# Nanobody edits against a papain-family peptidase domain

The target was a peptidase C1A papain C-terminal domain-containing protein from Bilateria.

Target: MAITFFSPLFCLSKNGTCRYNPKNSAATVTGFVNVQSSEDALMKAVATVGPISVGIDTKHKSFQFYKEGMYYEPDCSSTVLDHAVLVVGYGEESDGRKYWLVKNSWGRDWGMNGYIKMAKDRNNNCGIASDASYPVV

Starting nanobody, numbered sequentially: QVQLVESGGGLVQAGDSLRLSCAASGRTDDIFWLGWFRQAPGKERERVASILLEIDITDYADSVKGRFTISRDNAKRTLYLQMNTLKPEDTAVYYCAARSEDLLWYWGQGTQVTVSS

Folding the sequences together gives this model.
Amino acid sequence: MAITFFSPLFCLSKNGTCRYNPKNSAATVTGFVNVQSSEDALMKAVATVGPISVGIDTKHKSFQFYKEGMYYEPDCSSTVLDHAVLVVGYGEESDGRKYWLVKNSWGRDWGMNGYIKMAKDRNNNCGIASDASYPVV
Amino acid sequence: QVQLVESGGGLVQAGDSLRLSCAASGRTDDIFWLGWFRQAPGKERERVASILLEIDITDYADSVKGRFTISRDNAKRTLYLQMNTLKPEDTAVYYCAARSEDLLWYWGQGTQVTVSS
């Protein structure tokens, strides 16, 4: 299923209007905070808030057919974002490679039970820190 | 619609243990993330512990690592926070929170934990 978000957290676009309906938001939402556009700011937000909505570039087949492992796409855009996902954590592999743990909305058959490890601290690959936000209660 | 109700808060002394519970009801089959937050007077709400249900990964704020343990009972639809070696700085209102596949936040009303020296 294509990502259809009814929450302000998943309002993706530098070039378009927000696609959320406030009447479908949880009763606890009163506004949103935009996270500074850096991977360090995103890391702090994930650590203190929990799941953070971000936009990413998914236009490459490498993302669409992702199965497992560390995802790094050298042709990804950090500015032309087409899909909203949740960053739910971050970590480091035993070999030192850092990652964002990301929940996609394409079902459990995609990726690692619906999750992907996306490269972290590799020049904002796929724009993961470019348009991050979370709701305020 | 998901409803969360915390319980188990109270007044304890430094060094004591306390176990918080969070009962979930409603449409809980789409919940993928559960967490405990706390808010002390005059401070921002902060994440204390969380669990990704689908892949069973837990995470903790640095201030509580080694002292607090998050766990769950799927049959009872209940999330727990075991808090050991409590300190006065752990005094706060503790909130249970959930994220579901509808990508919305759901919050409980909170339970007060007060740790006296």
């Amino acid at each position: 299923m294509a990502i259809t978000f009814f929450s302000p957290l998943f309002c993706l676009s530098k070039n378009g209007t927000c696609r959320y309906n406030p009447k479908n938001s949880a009763a606890t939402v009163t506004g949103f905070v935009n996270v500074q556009s850096s991977e360090d700011a995103l890391m702090k937000a994930v650590a203190t808030v929990g799941p953070i909505s971000v936009g990413i570039d998914t236009k490459h087949k490498s993302f669409q057919f992702y199965k497992e492992g560390m995802y790094y796409e050298p042709d990804c855009s950090s500015t032309v974002l087409d899909h909203a996902v949740l960053v739910v954590g971050y970590g480091e592999e035993s070999d030192g490679r850092k990652y964002w743990l990301v929940k996609n909305s394409w079902g459990r058959d995609w990726g690692m039970n619906g999750y992907i490890k996306m490269a972290k601290d590799r020049n904002n690959n796929c724009g993961i820190a470019s348009d991050a936000s979370y709701p305020v209660v | 619609q998901v409803q969360l109700v915390e319980s188990g808060g109270g007044l304890v002394q430094a060094g004591d243990s306390l176990r918080l519970s969070c009962a979930a009801s409603g449409r809980t089959d789409d919940i993928f993330w559960l967490g405990w937050f706390r808010q002390a007077p005059g401070k921002e709400r902060e994440r204390v512990a969380s669990i990704l249900l689908e892949i069973d990964i837990t995470d903790y704020a640095d201030s509580v690592k080694g002292r607090f343990t998050i766990s769950r009972d799927n049959a009872k639809r209940t999330l727990y926070l075991q808090m050991n070696t409590l300190k006065p700085e752990d005094t706060a209102v503790y909130y249970c929170a959930a994220r579901s596949e509808d990508l919305l936040w759901y919050w409980g009303q909170g339970t007060q934990v007060t740790v006296s020296s």

All structures and binding changes were computed, and none was confirmed by measurement.

## Tryptophan 33 to tyrosine

Incorporating tryptophan 33 to tyrosine, in CDR1, was predicted to boost affinity greatly. Both rings packed against the target's Pro51, and the binder's Leu52 lost contact with the target's Tyr115, so the contacts did not explain the gain. This mutant became the best design so far.

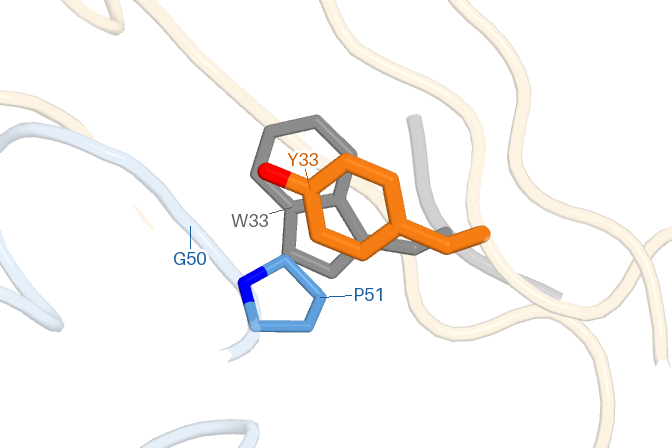
Tryptophan 33 to tyrosine near the target's Gly50 and Pro51, with the old side chain gray, the new one orange and target residues blue. Each close-up shows one of several predicted models, with close polar atoms joined by dashes; the text goes by what most predictions agree on, which may be fewer bonds.

## Arginine 99 to asparagine

Were the binder to take on arginine 99 to asparagine, in CDR3, the predicted result would be a large loss of binding. Arginine had hydrogen-bonded to the backbone of the target's Pro51. Asparagine only grazed that residue, probably because it was too short. Arg99 stayed.

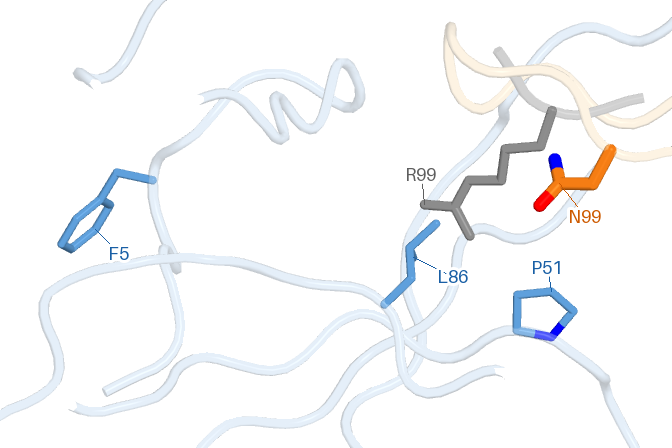
Arginine 99 to asparagine near the target's Phe5, Pro51 and Leu86.

## Isoleucine 55 to proline

With isoleucine 55 to proline, in CDR2, engagement was expected to be severely impaired. Isoleucine had packed against the target's Leu101 and Tyr115, whereas proline made no lasting contact. The binder's Glu54 also lost its salt bridge to the target's Lys103 and its contacts with Tyr115, suggesting that proline's rigid backbone disturbed the loop. Ile55 stayed.

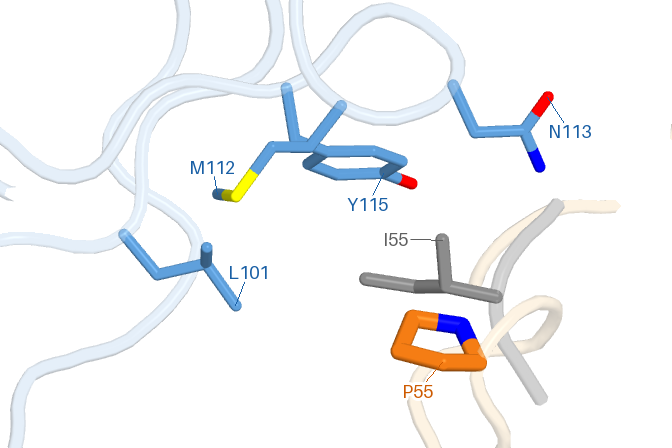
Isoleucine 55 to proline near the target's Leu101, Met112, Asn113 and Tyr115.

## Glutamate 101 to proline

Binding was modelled for glutamate 101 to proline, in CDR3, and came out weaker. A salt bridge to the target's Lys103 gave way to a backbone hydrogen bond with its Arg19, apparently a poor exchange for the charge pair. The edit was dropped.

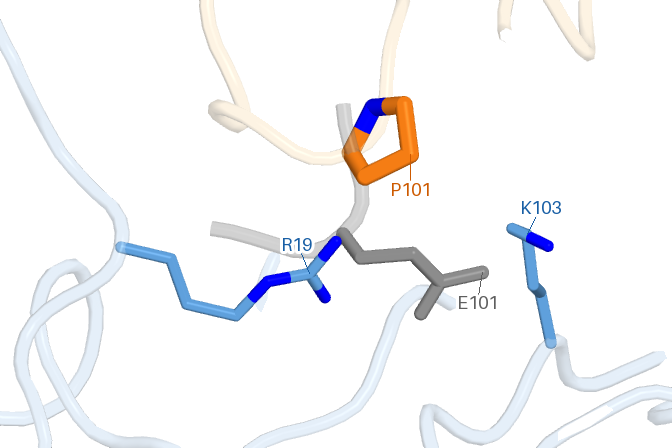
Glutamate 101 to proline near the target's Arg19 and Lys103.

## Phenylalanine 32 to tyrosine

The prediction was that phenylalanine 32 to tyrosine, in CDR1, weakened binding. Tyrosine still packed against the target's Leu86 and Lys103 and added Pro51, while the binder's Arg47 stopped packing against the target's Thr48. The hydroxyl may have suited this largely nonpolar patch poorly. Phe32 stayed.

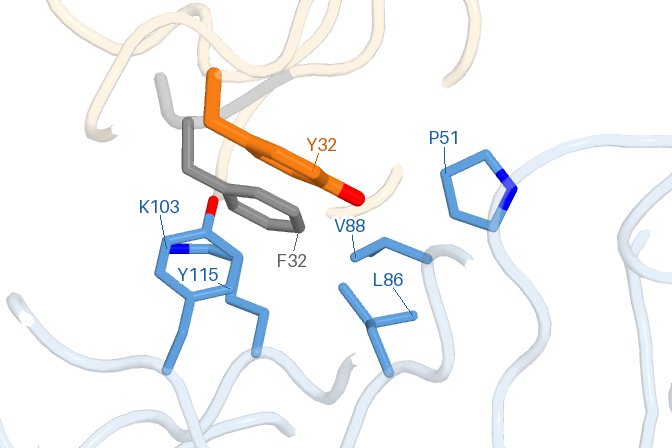
Phenylalanine 32 to tyrosine near the target's Pro51, Leu86, Val88 and Lys103.

## Tyrosine 106 to lysine

Incorporating tyrosine 106 to lysine, in CDR3, was predicted to leave affinity about the same. Tyrosine had only brushed the target's Ser25, and lysine, in a shifted pose, only brushed its Thr28. Neither seemed to contribute much, and Tyr106 stayed.

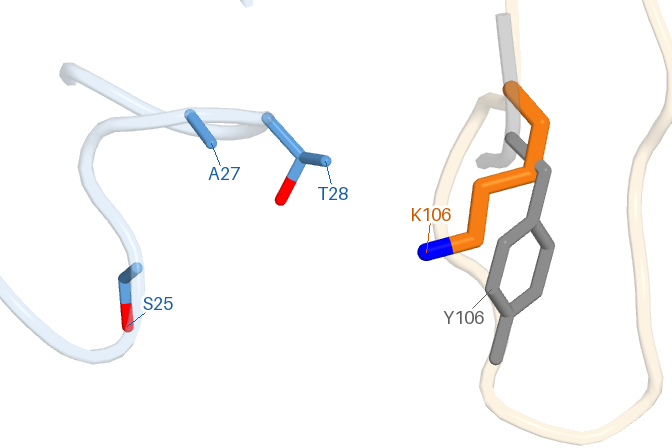
Tyrosine 106 to lysine near the target's Ser25, Ala27 and Thr28.

## Leucine 104 to tyrosine

Were the binder to carry leucine 104 to tyrosine, in CDR3, the computed result would be little change in binding. Leucine had made no persistent contact. Tyrosine lay against the target's Tyr20, Asn21, Asn24 and Ser25 and hydrogen-bonded to the Asn21 backbone. These additions brought no evident benefit, and the edit was dropped.

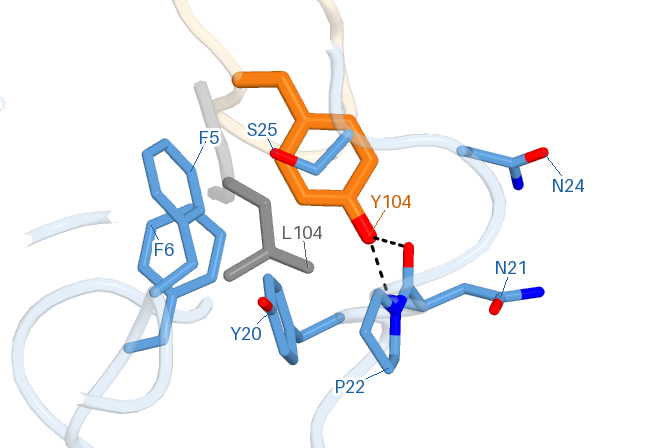
Leucine 104 to tyrosine near the target's Tyr20, Asn21, Asn24 and Ser25.

## Phenylalanine 32 to leucine

With phenylalanine 32 to leucine, engagement was expected to be badly impaired. The mutant could not be placed reliably on the target, so its contacts were unknown. Packing against the target's Leu86 and Lys103 may have required a broad, flat ring. Phe32 again stayed.

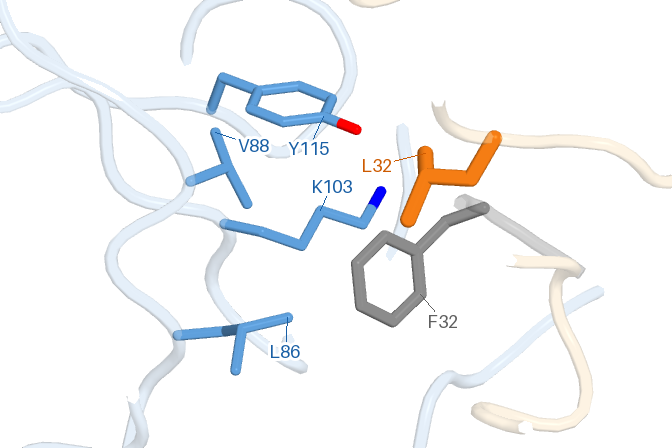
Phenylalanine 32 to leucine near the target's Leu86, Val88, Lys103 and Tyr115.

## Isoleucine 55 to glutamate

Binding was computed for isoleucine 55 to glutamate and came out far weaker. No trustworthy pose emerged. Putting a charge where isoleucine had met the target's Leu101 and Tyr115 plausibly meant shedding water for little return. The edit was dropped.

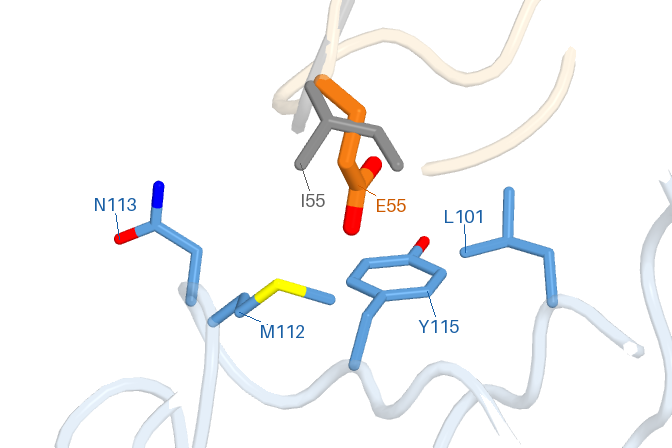
Isoleucine 55 to glutamate, laid onto the earlier design's pose, near the target's Leu101 and Tyr115.

## Tyrosine 33 to phenylalanine

The prediction was that tyrosine 33 to phenylalanine weakened binding sharply. The ring still met the target's Pro51, but the pose moved. The binder's Ile55 gained the target's Asn113, while framework Arg47 lost its hold on the target's helical Ala47 and Thr48. The hydroxyl therefore seemed important, although no hydrogen bond from it had been identified. Tyr33 stayed.

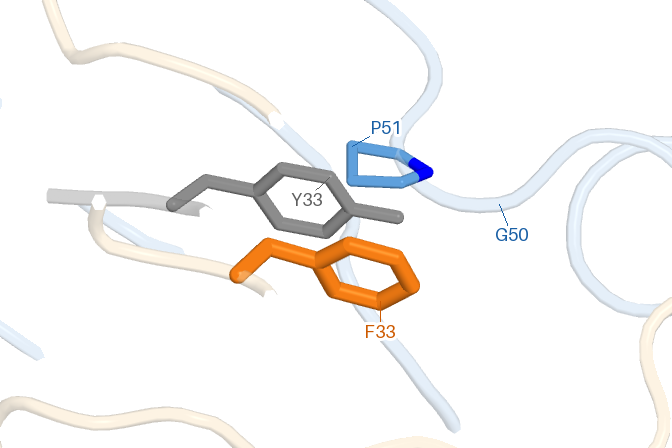
Tyrosine 33 to phenylalanine near the target's Gly50 and Pro51.

## Isoleucine 57 to tryptophan

Incorporating isoleucine 57 to tryptophan, in CDR2, was predicted to raise affinity. Isoleucine had scarcely reached the target's Leu101, whereas tryptophan packed against both Leu101 and Gly89. Glycine has no side chain, which probably left room for a wide ring to lie on the strand. This mutant, carrying Tyr33 and Trp57, became the best design so far.

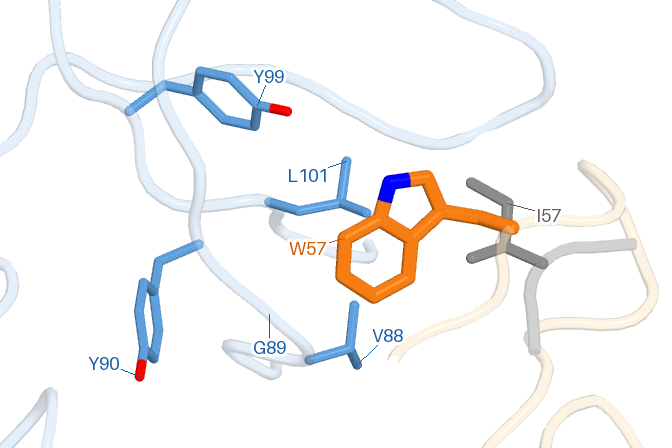
Isoleucine 57 to tryptophan near the target's Val88, Gly89, Tyr90, Tyr99 and Leu101.

## Leucine 104 to isoleucine

Were the binder to take on leucine 104 to isoleucine, predicted binding would hardly change. In the best design so far, leucine rested on the target's Ser25. Isoleucine lost that contact as the pose shifted, again suggesting that this position mattered little. Leu104 stayed.

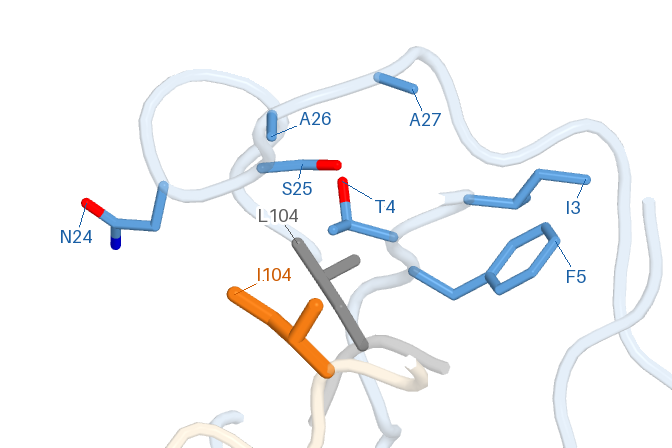
Leucine 104 to isoleucine near the target's Asn24, Ser25, Ala26 and Ala27.

## Isoleucine 55 to tryptophan

With isoleucine 55 to tryptophan, engagement was expected to be impaired. Tryptophan kept the target's Tyr115 but lost Leu101, and the pose shifted. The binder's Glu54 traded its backbone hydrogen bond to the target's Asn113 for other contacts with that residue, and lost its bonds to Lys103 and Tyr115. The ring was probably too bulky, and Ile55 stayed.

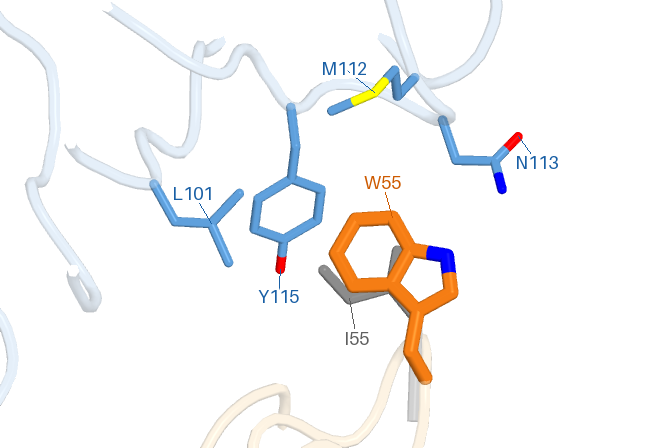
Isoleucine 55 to tryptophan near the target's Leu101, Met112, Asn113 and Tyr115.

## Tryptophan 57 to phenylalanine

Binding was modelled for tryptophan 57 to phenylalanine and proved weaker. Phenylalanine packed against the target's Leu101 but no longer covered Gly89. As with isoleucine, the smaller side chain apparently could not span both. Trp57 stayed.

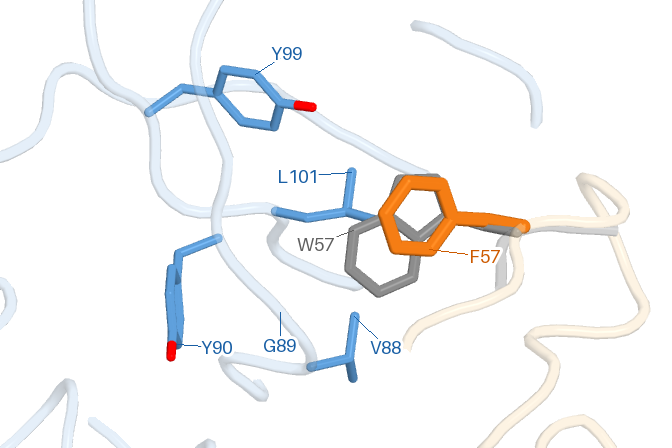
Tryptophan 57 to phenylalanine near the target's Gly89 and Leu101.

## Tryptophan 105 to serine

The prediction was that tryptophan 105 to serine, in CDR3, weakened binding. Tryptophan had packed against the target's Pro51, while serine merely skimmed its Ala27. The pose moved, and the binder's Leu104 left the target's Ser25. Losing a large nonpolar surface was the likely cause, and Trp105 stayed.

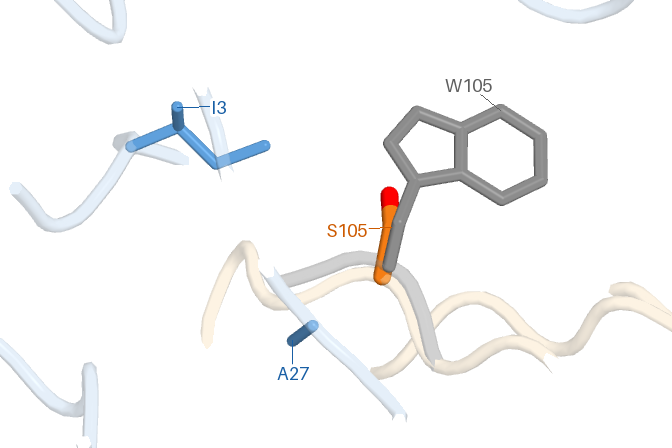
Tryptophan 105 to serine near the target's Ile3 and Ala27, with the old binder laid onto the new pose.

## Leucine 103 to threonine

Incorporating leucine 103 to threonine, in CDR3, was predicted to make little difference to affinity. Leucine had only grazed the target's Leu86, and threonine formed no stable contact. The pose shifted and the binder's Leu104 lost the target's Ser25, but these contacts seemed dispensable. The edit was dropped.

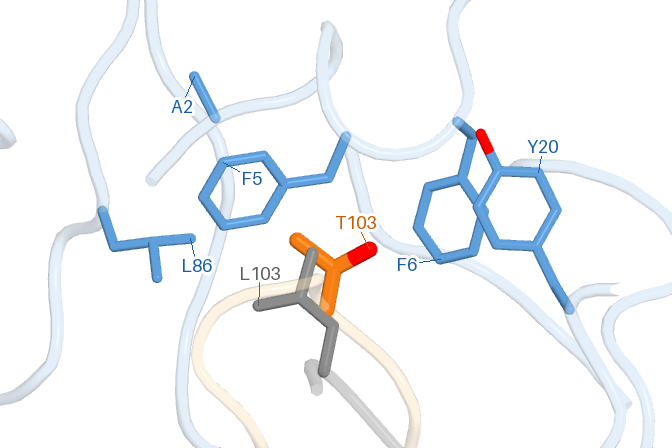
Leucine 103 to threonine near the target's Phe5, Phe6, Tyr20 and Leu86.

## Tyrosine 33 to threonine

Were the binder to carry tyrosine 33 to threonine, the expected result would be a major loss of binding. The mutant had no dependable pose. Threonine offered a hydroxyl but lacked the ring that had met the target's Pro51. Together with the tryptophan and phenylalanine results, this suggested that tyrosine's shape and hydroxyl both mattered. Tyr33 stayed.

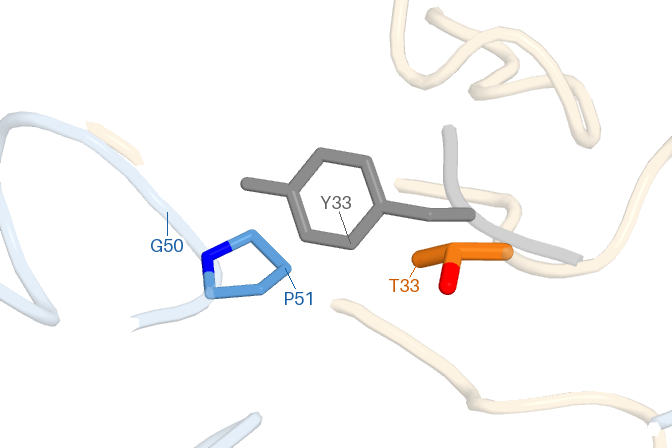
Tyrosine 33 to threonine near the target's Gly50 and Pro51.

## Phenylalanine 32 to tryptophan

With phenylalanine 32 to tryptophan, engagement was predicted to be enhanced. Tryptophan kept the target's Leu86 and Lys103 and added Pro51 and Val88, probably filling the patch better without tyrosine's hydroxyl. Elsewhere, the binder's Gln1, Trp105 and Tyr106 gained contacts with the target's Asn24, Ala27 and Ser25, respectively, while Leu104 lost Ser25. The edit was kept.

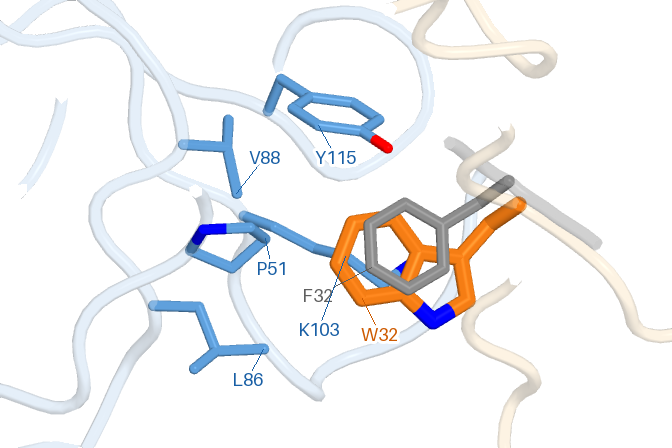
Phenylalanine 32 to tryptophan near the target's Pro51, Leu86, Val88 and Lys103.

## What the target wanted from a binder

The best design overall carried Trp32, Tyr33 and Trp57. It had a confidently modelled interface and was predicted to bind far better than the starting nanobody.

Final sequence: QVQLVESGGGLVQAGDSLRLSCAASGRTDDIWYLGWFRQAPGKERERVASILLEIDWTDYADSVKGRFTISRDNAKRTLYLQMNTLKPEDTAVYYCAARSEDLLWYWGQGTQVTVSS

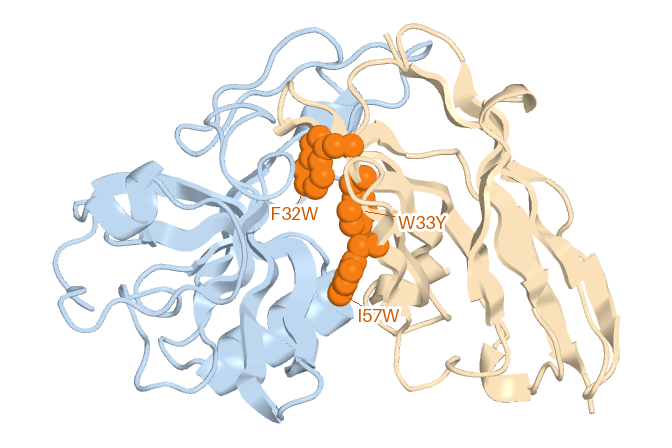
The final complex, with the target pale blue, the binder pale orange and side chains differing from the start as orange spheres.

The predictions favored specific aromatic side chains: tryptophan at binder position 32 over the target's Pro51, Leu86, Val88 and Lys103, tyrosine at 33 and tryptophan at 105 against Pro51, and tryptophan at 57 across Gly89 and Leu101. Position 55 did best with a compact, nonpolar isoleucine against the target's Leu101 and Tyr115.

They also favored keeping the binder's Glu101, paired with the target's Lys103, and Arg99, although its bond to Pro51 was not evident in the final model. Some contacts were never tested by a direct edit: the binder's Glu54 paired with the target's Lys103 and Arg108, framework Phe37 and Arg47 held the target's Ala47–Val49 helix, and the binder's first four residues and Trp107 hydrogen-bonded along the target's Lys23–Ser25 loop.

Binder positions 103, 104 and 106 tolerated the edits tried, without predicted gain. The predictions argued against smaller side chains at 32, 33, 57, 99 or 105, tyrosine at 32, tryptophan at 33, proline at 55 or 101, and negative charge or extra bulk at 55.